# A helical minibinder on a bacterial Hint domain protein

The starting design is an 88-residue helical minibinder that lays its third helix across a bacterial Hedgehog/Intein (Hint) domain-containing protein. All structures and binding outcomes here are computed, and none has been measured.

Target sequence: MATLLPRDSDNTPIPAVRLKSGGAHALTAGATSSRNATAFDDDTRIVSVCATAPVYIAFGDASVVATTADHYFPANLYYDFCIGGDRVAHYTHMAVLRVGSEDCAVYVSEKE

Starting binder: SSYLRREVKNELLDKLDQMAEQDDLSAEEAFKIMYRRLKKIEHLMSYYDVQRAYDELLYLLNEMVHDPSFSAYDFLRRMQAFVNYHFQ

Co-folded model of the target and the binder:
Amino acid sequence: MATLLPRDSDNTPIPAVRLKSGGAHALTAGATSSRNATAFDDDTRIVSVCATAPVYIAFGDASVVATTADHYFPANLYYDFCIGGDRVAHYTHMAVLRVGSEDCAVYVSEKE
Amino acid sequence: SSYLRREVKNELLDKLDQMAEQDDLSAEEAFKIMYRRLKKIEHLMSYYDVQRAYDELLYLLNEMVHDPSFSAYDFLRRMQAFVNYHFQ
Repeated sequence: MATLLPRDSDNTPIPAVRLKSGGAHALTAGATSSRNATAFDDDTRIVSVCATAPVYIAFGDASVVATTADHYFPANLYYDFCIGGDRVAHYTHMAVLRVGSEDCAVYVSEKE
Repeated sequence: SSYLRREVKNELLDKLDQMAEQDDLSAEEAFKIMYRRLKKIEHLMSYYDVQRAYDELLYLLNEMVHDPSFSAYDFLRRMQAFVNYHFQ
């Protein structure tokens, strides 16, 4: 059964995407770069990301490494990133690196 | 509606003015305050305006993190300029 999209204050439908079954990844951002063990599906175009503390993130292939020059992602932000689609490169992995002195969790959800 | 856009604009500018009066506000604290404020008023905003506001916040946070000369004052001034331009 199709669900009607909610509407914003201008009465425009808000786009929403579904959580992909089996598309949840839990990462630990530590002192060295780490990444999702299972590649994102080839047809995944959007992932949602949330971290319990600030992290650096980088998207890429199975060899991607996050460094302190990569994108800063703050704690407790839930944010959607495009990882594929027409005219964009497809990423299969996201690497994470902690900003602070303690390890933290990063959760990635593939959307469909 | 233009009335709701003006209310959102004034709410954000008022908050930025309050933050500019704080003596030792860090850039990360400024980001958190603005993020929480946006969360409270996002239901008054169009989807486009919400996404642009969060994109701008994240963009400025990255500039502050990677540029040691970029201050909390610079963050606040850039957000004020964004709000004035985007919600005009």

Along helix 3, binder Asp55, Leu58, Leu61, Asn62, Val65 and His66 cover a stretch of the target running from Ala69 to Tyr79. Phe31 and Tyr35 reach in from helix 2 to meet target Pro74 and Leu77. At a second site, binder Ser1, Met45, Ser46 and Tyr47 make backbone hydrogen bonds to the target loop from Asp8 to Asp10. Each round makes replacements in the baseline, meaning the best design so far.

## Helix 2 beside target Leu77

The first round tries Tyr35Leu, replacing a binder ring that rests against target Leu77. Predicted binding strength for this variant is higher than for the starting design, so it becomes the baseline. The leucine only grazes target Asn76 and Leu77, and the contacts do not explain the gain.

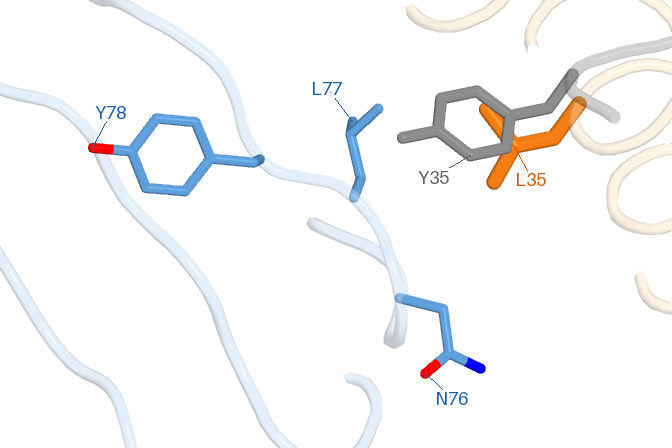
Tyr35Leu, with the old side chain in gray, the new one in orange and target Asn76, Leu77 and Tyr78 in blue. Dashes in these pictures mark polar contacts in a single prediction; only those that persist from model to model count as bonds in the text.

## Helix 3 around target Tyr72

Asn62Leu replaces a binder amide that lies against target Tyr72 and hydrogen-bonds to its backbone. The change greatly decreases the binder's predicted affinity and is discarded. No reliable bound arrangement emerges. Leucine is similar in size but has no side-chain hydrogen bond to offer, so the loss of that bond is the likely cause.

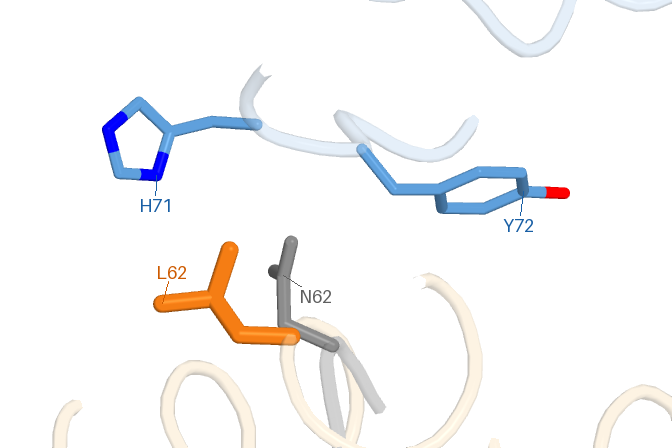
Asn62Leu superimposed on the earlier design's pose, with target His71 and Tyr72.

Val65Ile adds a carbon to another binder side chain touching target Tyr72. In this model, it appears to leave the binder about as good at binding as before, and valine stays. Isoleucine meets the same ring, suggesting that the extra carbon fits but adds little.

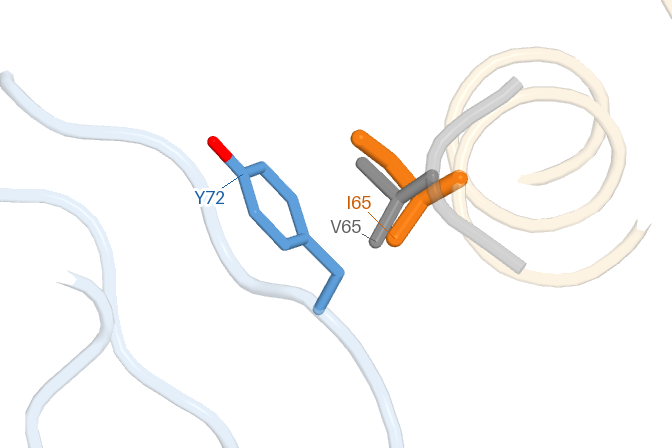
Val65Ile beside target Tyr72.

Val65Phe puts an aromatic ring at that same contact with target Tyr72. The modeling suggests that it loosens binding sharply, and the baseline stands. The binder can no longer be placed with confidence. Since isoleucine is tolerated, phenylalanine is probably too bulky or the wrong shape.

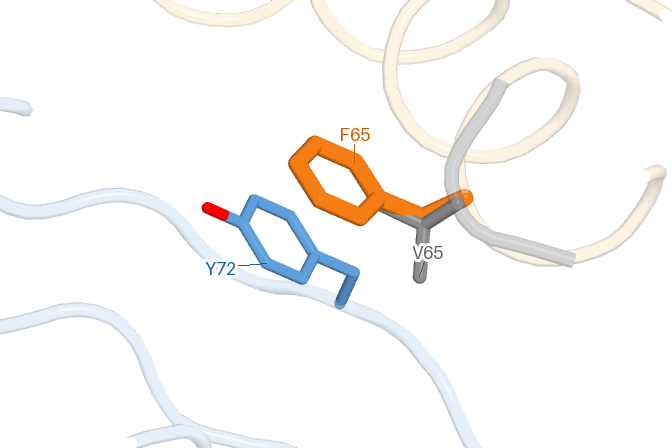
Val65Phe beside target Tyr72.

Phe31Pro + Leu61Glu changes two binder residues that touch target Pro74, with Leu61 also meeting target Tyr72. Predicted binding strength is far lower than for the baseline, and neither replacement is kept. There is no dependable pose to inspect. Proline could disrupt helix 2 and glutamate could bury a charge against nonpolar rings, but this round cannot separate the two.

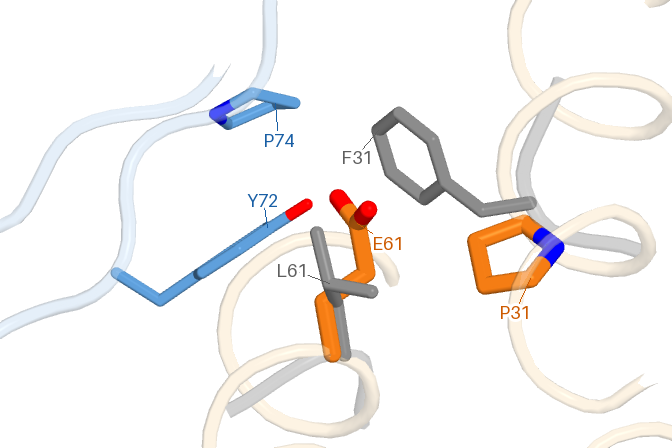
Phe31Pro + Leu61Glu with target Tyr72 and Pro74.

His66Asn replaces a binder ring that sits against target Ala69 and hydrogen-bonds to the backbone of target Asp70. The change strongly decreases computed affinity, so histidine remains. The variant's placement is uncertain. Asparagine can also form hydrogen bonds, but it may lack the reach and packing surface of the ring.

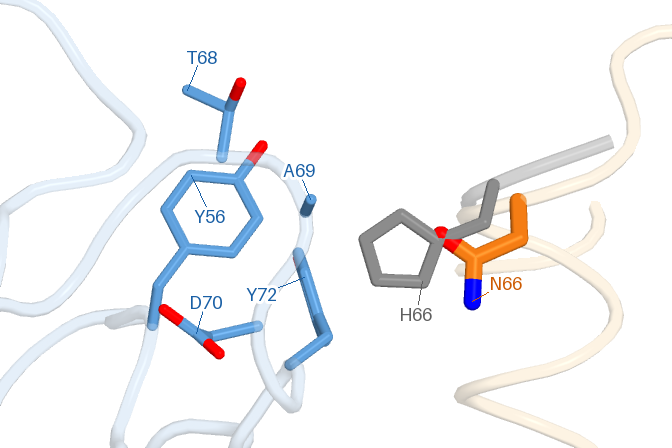
His66Asn with target Tyr56, Thr68, Ala69, Asp70 and Tyr72.

## Helix 3 toward target Tyr79

Leu58Tyr + Val65Asp alters the binder leucine lying on target Pro74 and Tyr79, together with the valine on target Tyr72. In this model, the pair appears to leave the binder much worse at binding, and it is dropped. No convincing complex forms. Tyrosine may crowd its site, aspartate may be costly to strip of water, or both.

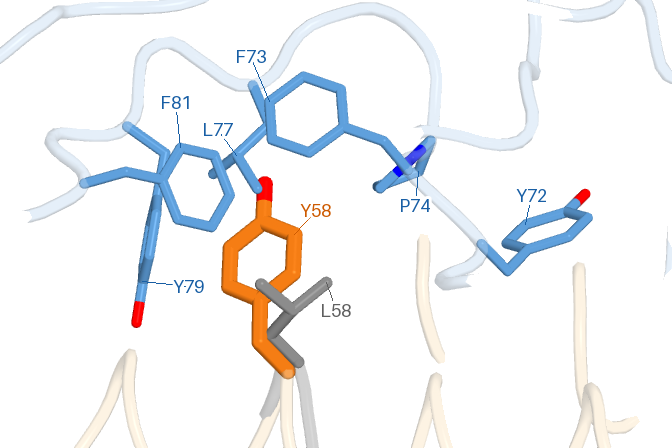
Leu58Tyr superimposed on the earlier design's pose, with target residues including Pro74, Leu77 and Tyr79.

Leu58Ile keeps the size of the binder side chain on target Pro74 and Tyr79 but moves its branch point. The modeled complex suggests that this loosens binding, so leucine is retained. Isoleucine still touches both residues, and target Leu77 as well, so lost contacts are not the explanation. Branching next to the backbone may fit less snugly or suit the helix less well.

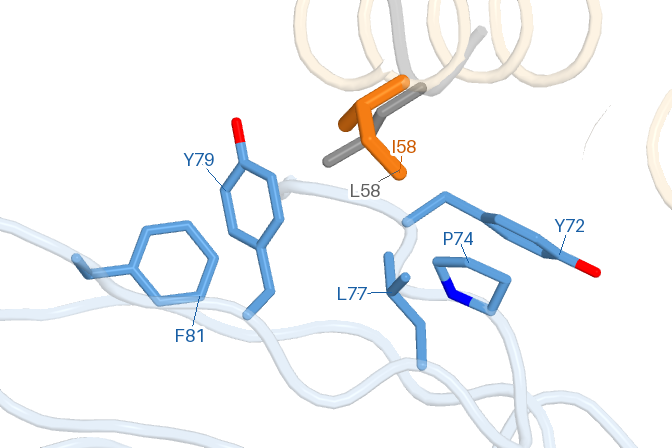
Leu58Ile with target Tyr72, Pro74, Leu77, Tyr79 and Phe81.

Ala27Pro + Tyr54Lys replaces a helix 2 alanine that has no consistent target contact and a helix 3 tyrosine resting on target Leu77 and Tyr79. Predicted binding strength is higher, and both replacements enter the baseline. Pro27 likewise makes no lasting contact, while Lys54 hydrogen-bonds to the backbone of target Tyr78. The gain could come from that bond, from removing the bulky ring or from proline steadying the start of helix 2.

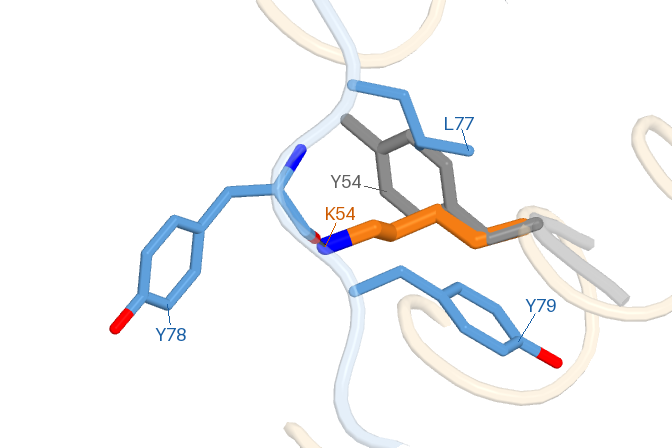
Tyr54Lys with target Leu77, Tyr78 and Tyr79.

Asp55Asn removes the charge from a binder side chain that hydrogen-bonds to target Tyr79. The change hardly alters expected affinity and is not carried forward. Asparagine keeps the bond and also leans on the ring. Elsewhere, binder Tyr47 gains a hydrogen bond to target Asp80 and binder Leu58 meets target Phe73, while backbone bonds to target Asp8 and Ser9 are lost. The charge seems dispensable, although these shifts may offset one another.

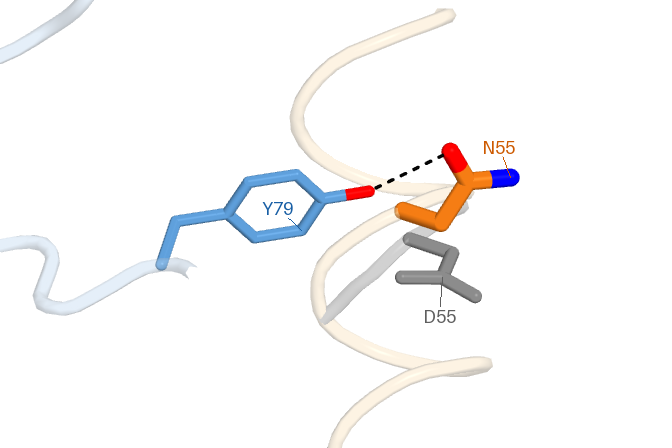
Asp55Asn beside target Tyr79.

## The target's Asp8 loop and the central patch

Met45Phe + Leu61Arg involves both sites: binder Met45 bonds through its backbone to target Ser9, and binder Leu61 touches target Tyr72 and Pro74. In this model, the pair appears to leave the binder worse at binding, and the baseline holds. Phe45 only brushes target Asp8 and Ser9. Arg61 lies along target Tyr72 and hydrogen-bonds to it, but leaves Pro74. Binder Ser46 and Lys54 also lose their bonds to target Ser9 and Tyr78, respectively, so the cost could arise at either site.

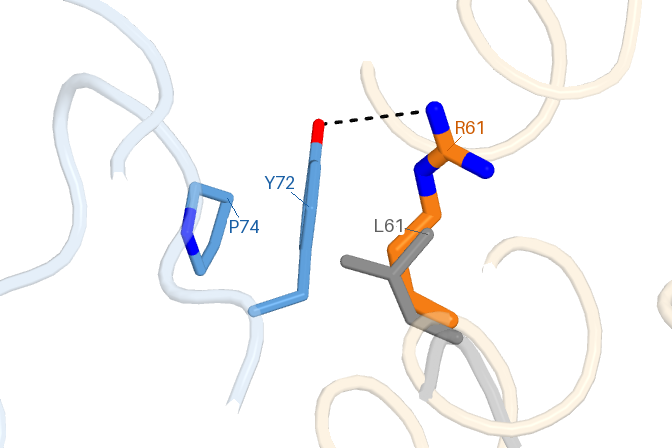
Leu61Arg with target Tyr72 and Pro74.

Tyr47Phe takes the hydroxyl from a binder residue whose ring sits on target Ile14 and Pro15 and whose backbone bonds to target Asp8. The modeled complex suggests essentially unchanged binding, and tyrosine stays. Phenylalanine preserves all these contacts, implying that the ring and backbone do the work.

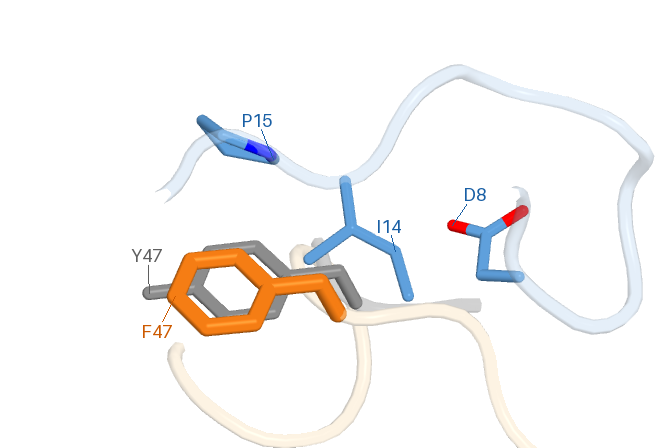
Tyr47Phe with target Asp8, Ile14 and Pro15.

## Along the binding face of helix 3

Asp55Lys + Leu58Glu reverses the charge of the binder residue bonded to target Tyr79 and replaces the leucine that now touches target Pro74, Leu77 and Tyr79. Computed binding strength is far lower than for the baseline, and the pair is rejected. No trustworthy pose results. A carboxylate on that hydrophobic patch is a plausible cause, though lysine may also disturb the bond to Tyr79.

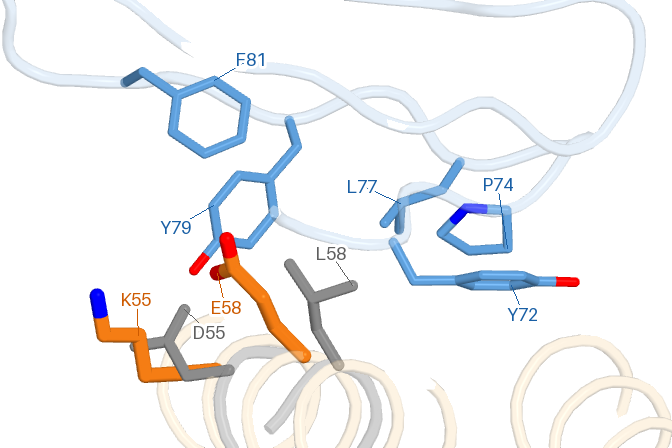
Asp55Lys + Leu58Glu superimposed on the earlier design's pose, with target residues including Pro74, Leu77 and Tyr79.

Leu4Asn + His66Ile changes a helix 1 leucine that skims target Ser9 and the binder histidine that engages target Ala69 and Asp70. Together they greatly decrease predicted affinity, and neither is kept. Neither new side chain holds a contact with the target. Binder Ser46 loses its bond to target Ser9, while binder Asp55 settles against target Tyr79. Given the result for His66Asn, losing histidine is the likelier cause, but Leu4Asn is not tested alone.

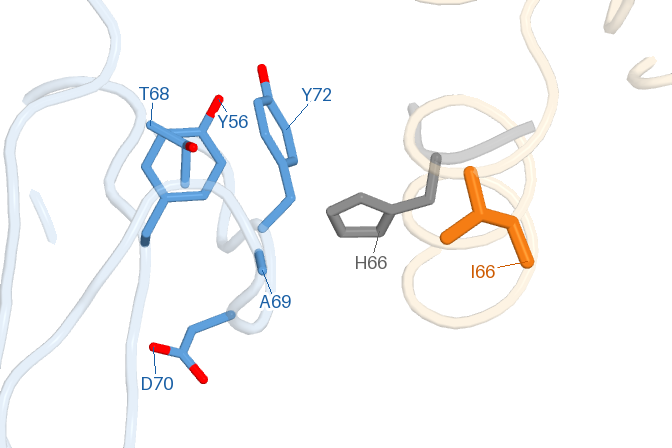
His66Ile with target Tyr56, Thr68, Ala69, Asp70 and Tyr72.

Phe31Tyr + His66Arg adds a hydroxyl to the binder ring on target Pro74 and Leu77, and again replaces the histidine at target Ala69 and Asp70. In this model, the binder appears worse at binding, so the baseline is unchanged. Tyr31 keeps Pro74 but loses Leu77. Arg66 hydrogen-bonds to the backbones of Ala69 and Asp70 without reproducing histidine's packing. Binder Leu58 gains contact with target Phe73, and binder Tyr47 loses its bond to target Asp8. Hydrogen bonding may not make up for the packing lost at either replaced position.

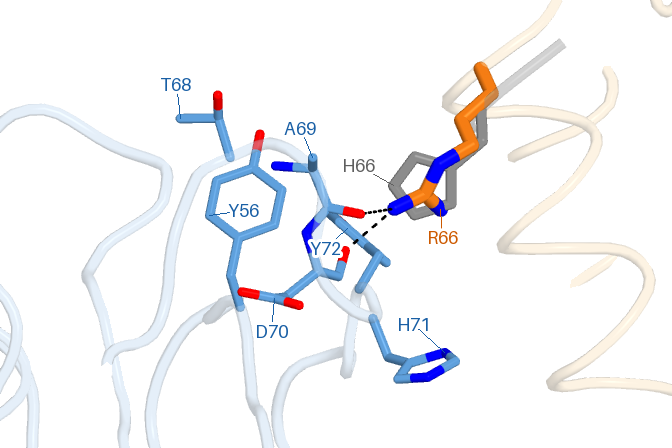
His66Arg with target residues including Tyr56, Ala69 and Asp70.

Lys54Leu removes the binder amine that hydrogen-bonds to the backbone of target Tyr78. The modeled complex suggests that this tightens binding, and the variant becomes the baseline. Leu54 makes only glancing contact with target Leu77, while binder His66 now also rests on target Tyr56. The lysine's bond is evidently not essential. Leucine may favor the helix or spare the cost of partly burying a charge.

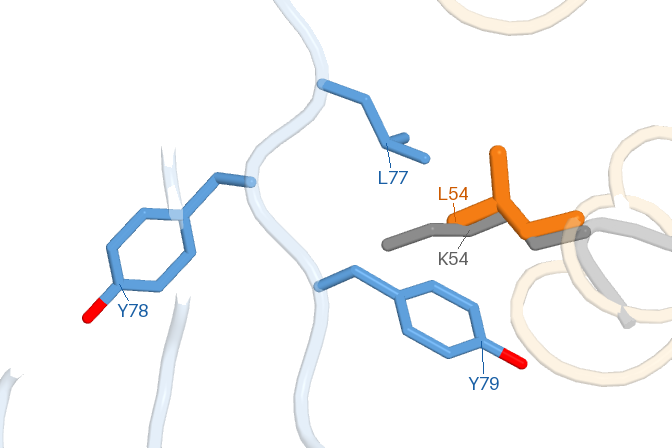
Lys54Leu with target Leu77, Tyr78 and Tyr79.

Asn62Met puts a flexible, nonpolar side chain where the binder amide touches target Tyr72 and bonds to its backbone. Predicted binding strength is far lower than for the baseline, so asparagine stays. As with leucine here, the binder finds no well-defined position, which strengthens the inference that this hydrogen bond matters.

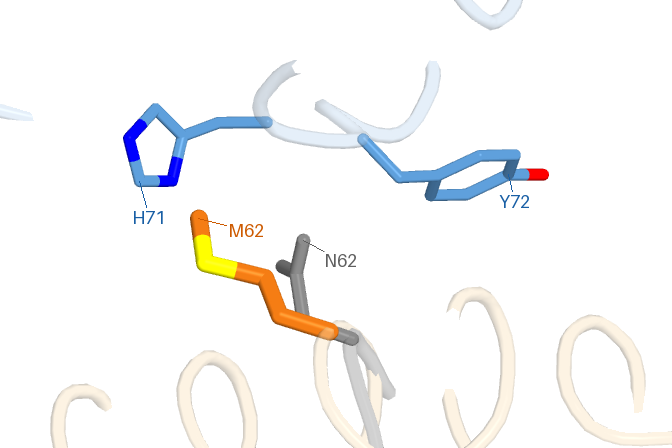
Asn62Met with target His71 and Tyr72.

Leu61Ile + Arg77Glu reshapes the binder side chain on target Tyr72 and Pro74 and reverses a helix 4 charge that has no persistent target contact. The pair increases the binder's predicted affinity and is carried forward. Ile61 keeps Tyr72 but gives up Pro74, and binder Glu77 forms no stable contact either. The contacts do not account for the gain, and neither replacement can be credited alone.

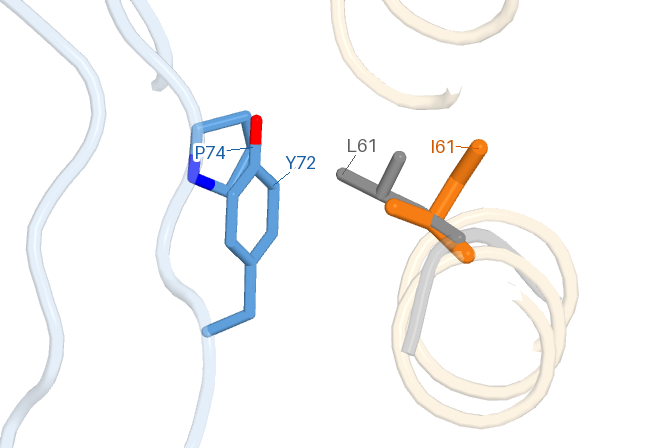
Leu61Ile with target Tyr72 and Pro74.

## The whole interface

That variant is the best design overall: SSYLRREVKNELLDKLDQMAEQDDLSPEEAFKIMLRRLKKIEHLMSYYDVQRALDELLYLINEMVHDPSFSAYDFLERMQAFVNYHFQ

It differs from the start by Ala27Pro + Tyr35Leu + Tyr54Leu + Leu61Ile + Arg77Glu and is predicted to bind far better, with a confidently modeled interface. Most of these replacements lie at the rim of the interface or outside it, leaving the central contacts largely intact. In this complex, binder Glu28 also rests against target Pro54, and binder Asp49 sits near target Asp10, a possible repulsion that no round tests.

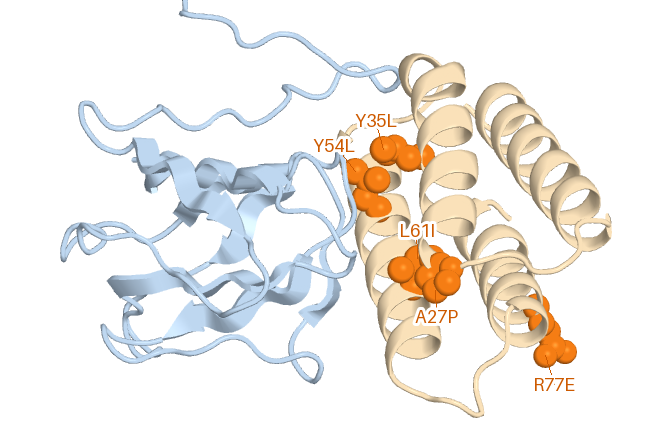
The whole final complex, with the target in pale blue, the binder in pale orange and side chains that differ from the start as orange spheres.

## What this target wants from a binder

The predictions favor a helix that combines hydrogen bonds to the target backbone with closely fitted hydrophobic packing. The clearest anchors are binder Asn62, bonded to target Tyr72, and binder His66, which bonds to target Asp70 while its ring meets Ala69 and Tyr56. Every variant that replaces either is predicted to bind less well.

Over target Tyr72, Pro74, Leu77 and Tyr79, they favor medium-sized aliphatic side chains on the binder: leucine at 58, isoleucine or leucine at 61, and valine or isoleucine at 65, with Phe31 alongside. They disfavor phenylalanine at 65 and even isoleucine at 58. Charges at 58, 61 or 65 also look best avoided, although each is tested only with a second replacement.

There is more freedom toward the edges. Binder position 55 accepts aspartate or asparagine as a partner for target Tyr79, and position 47 accepts tyrosine or phenylalanine over target Ile14 and Pro15, next to the backbone bonds to Asp8 and Ser9. At binder positions 35 and 54, beside target Leu77, the predictions favor leucine even though it makes little contact.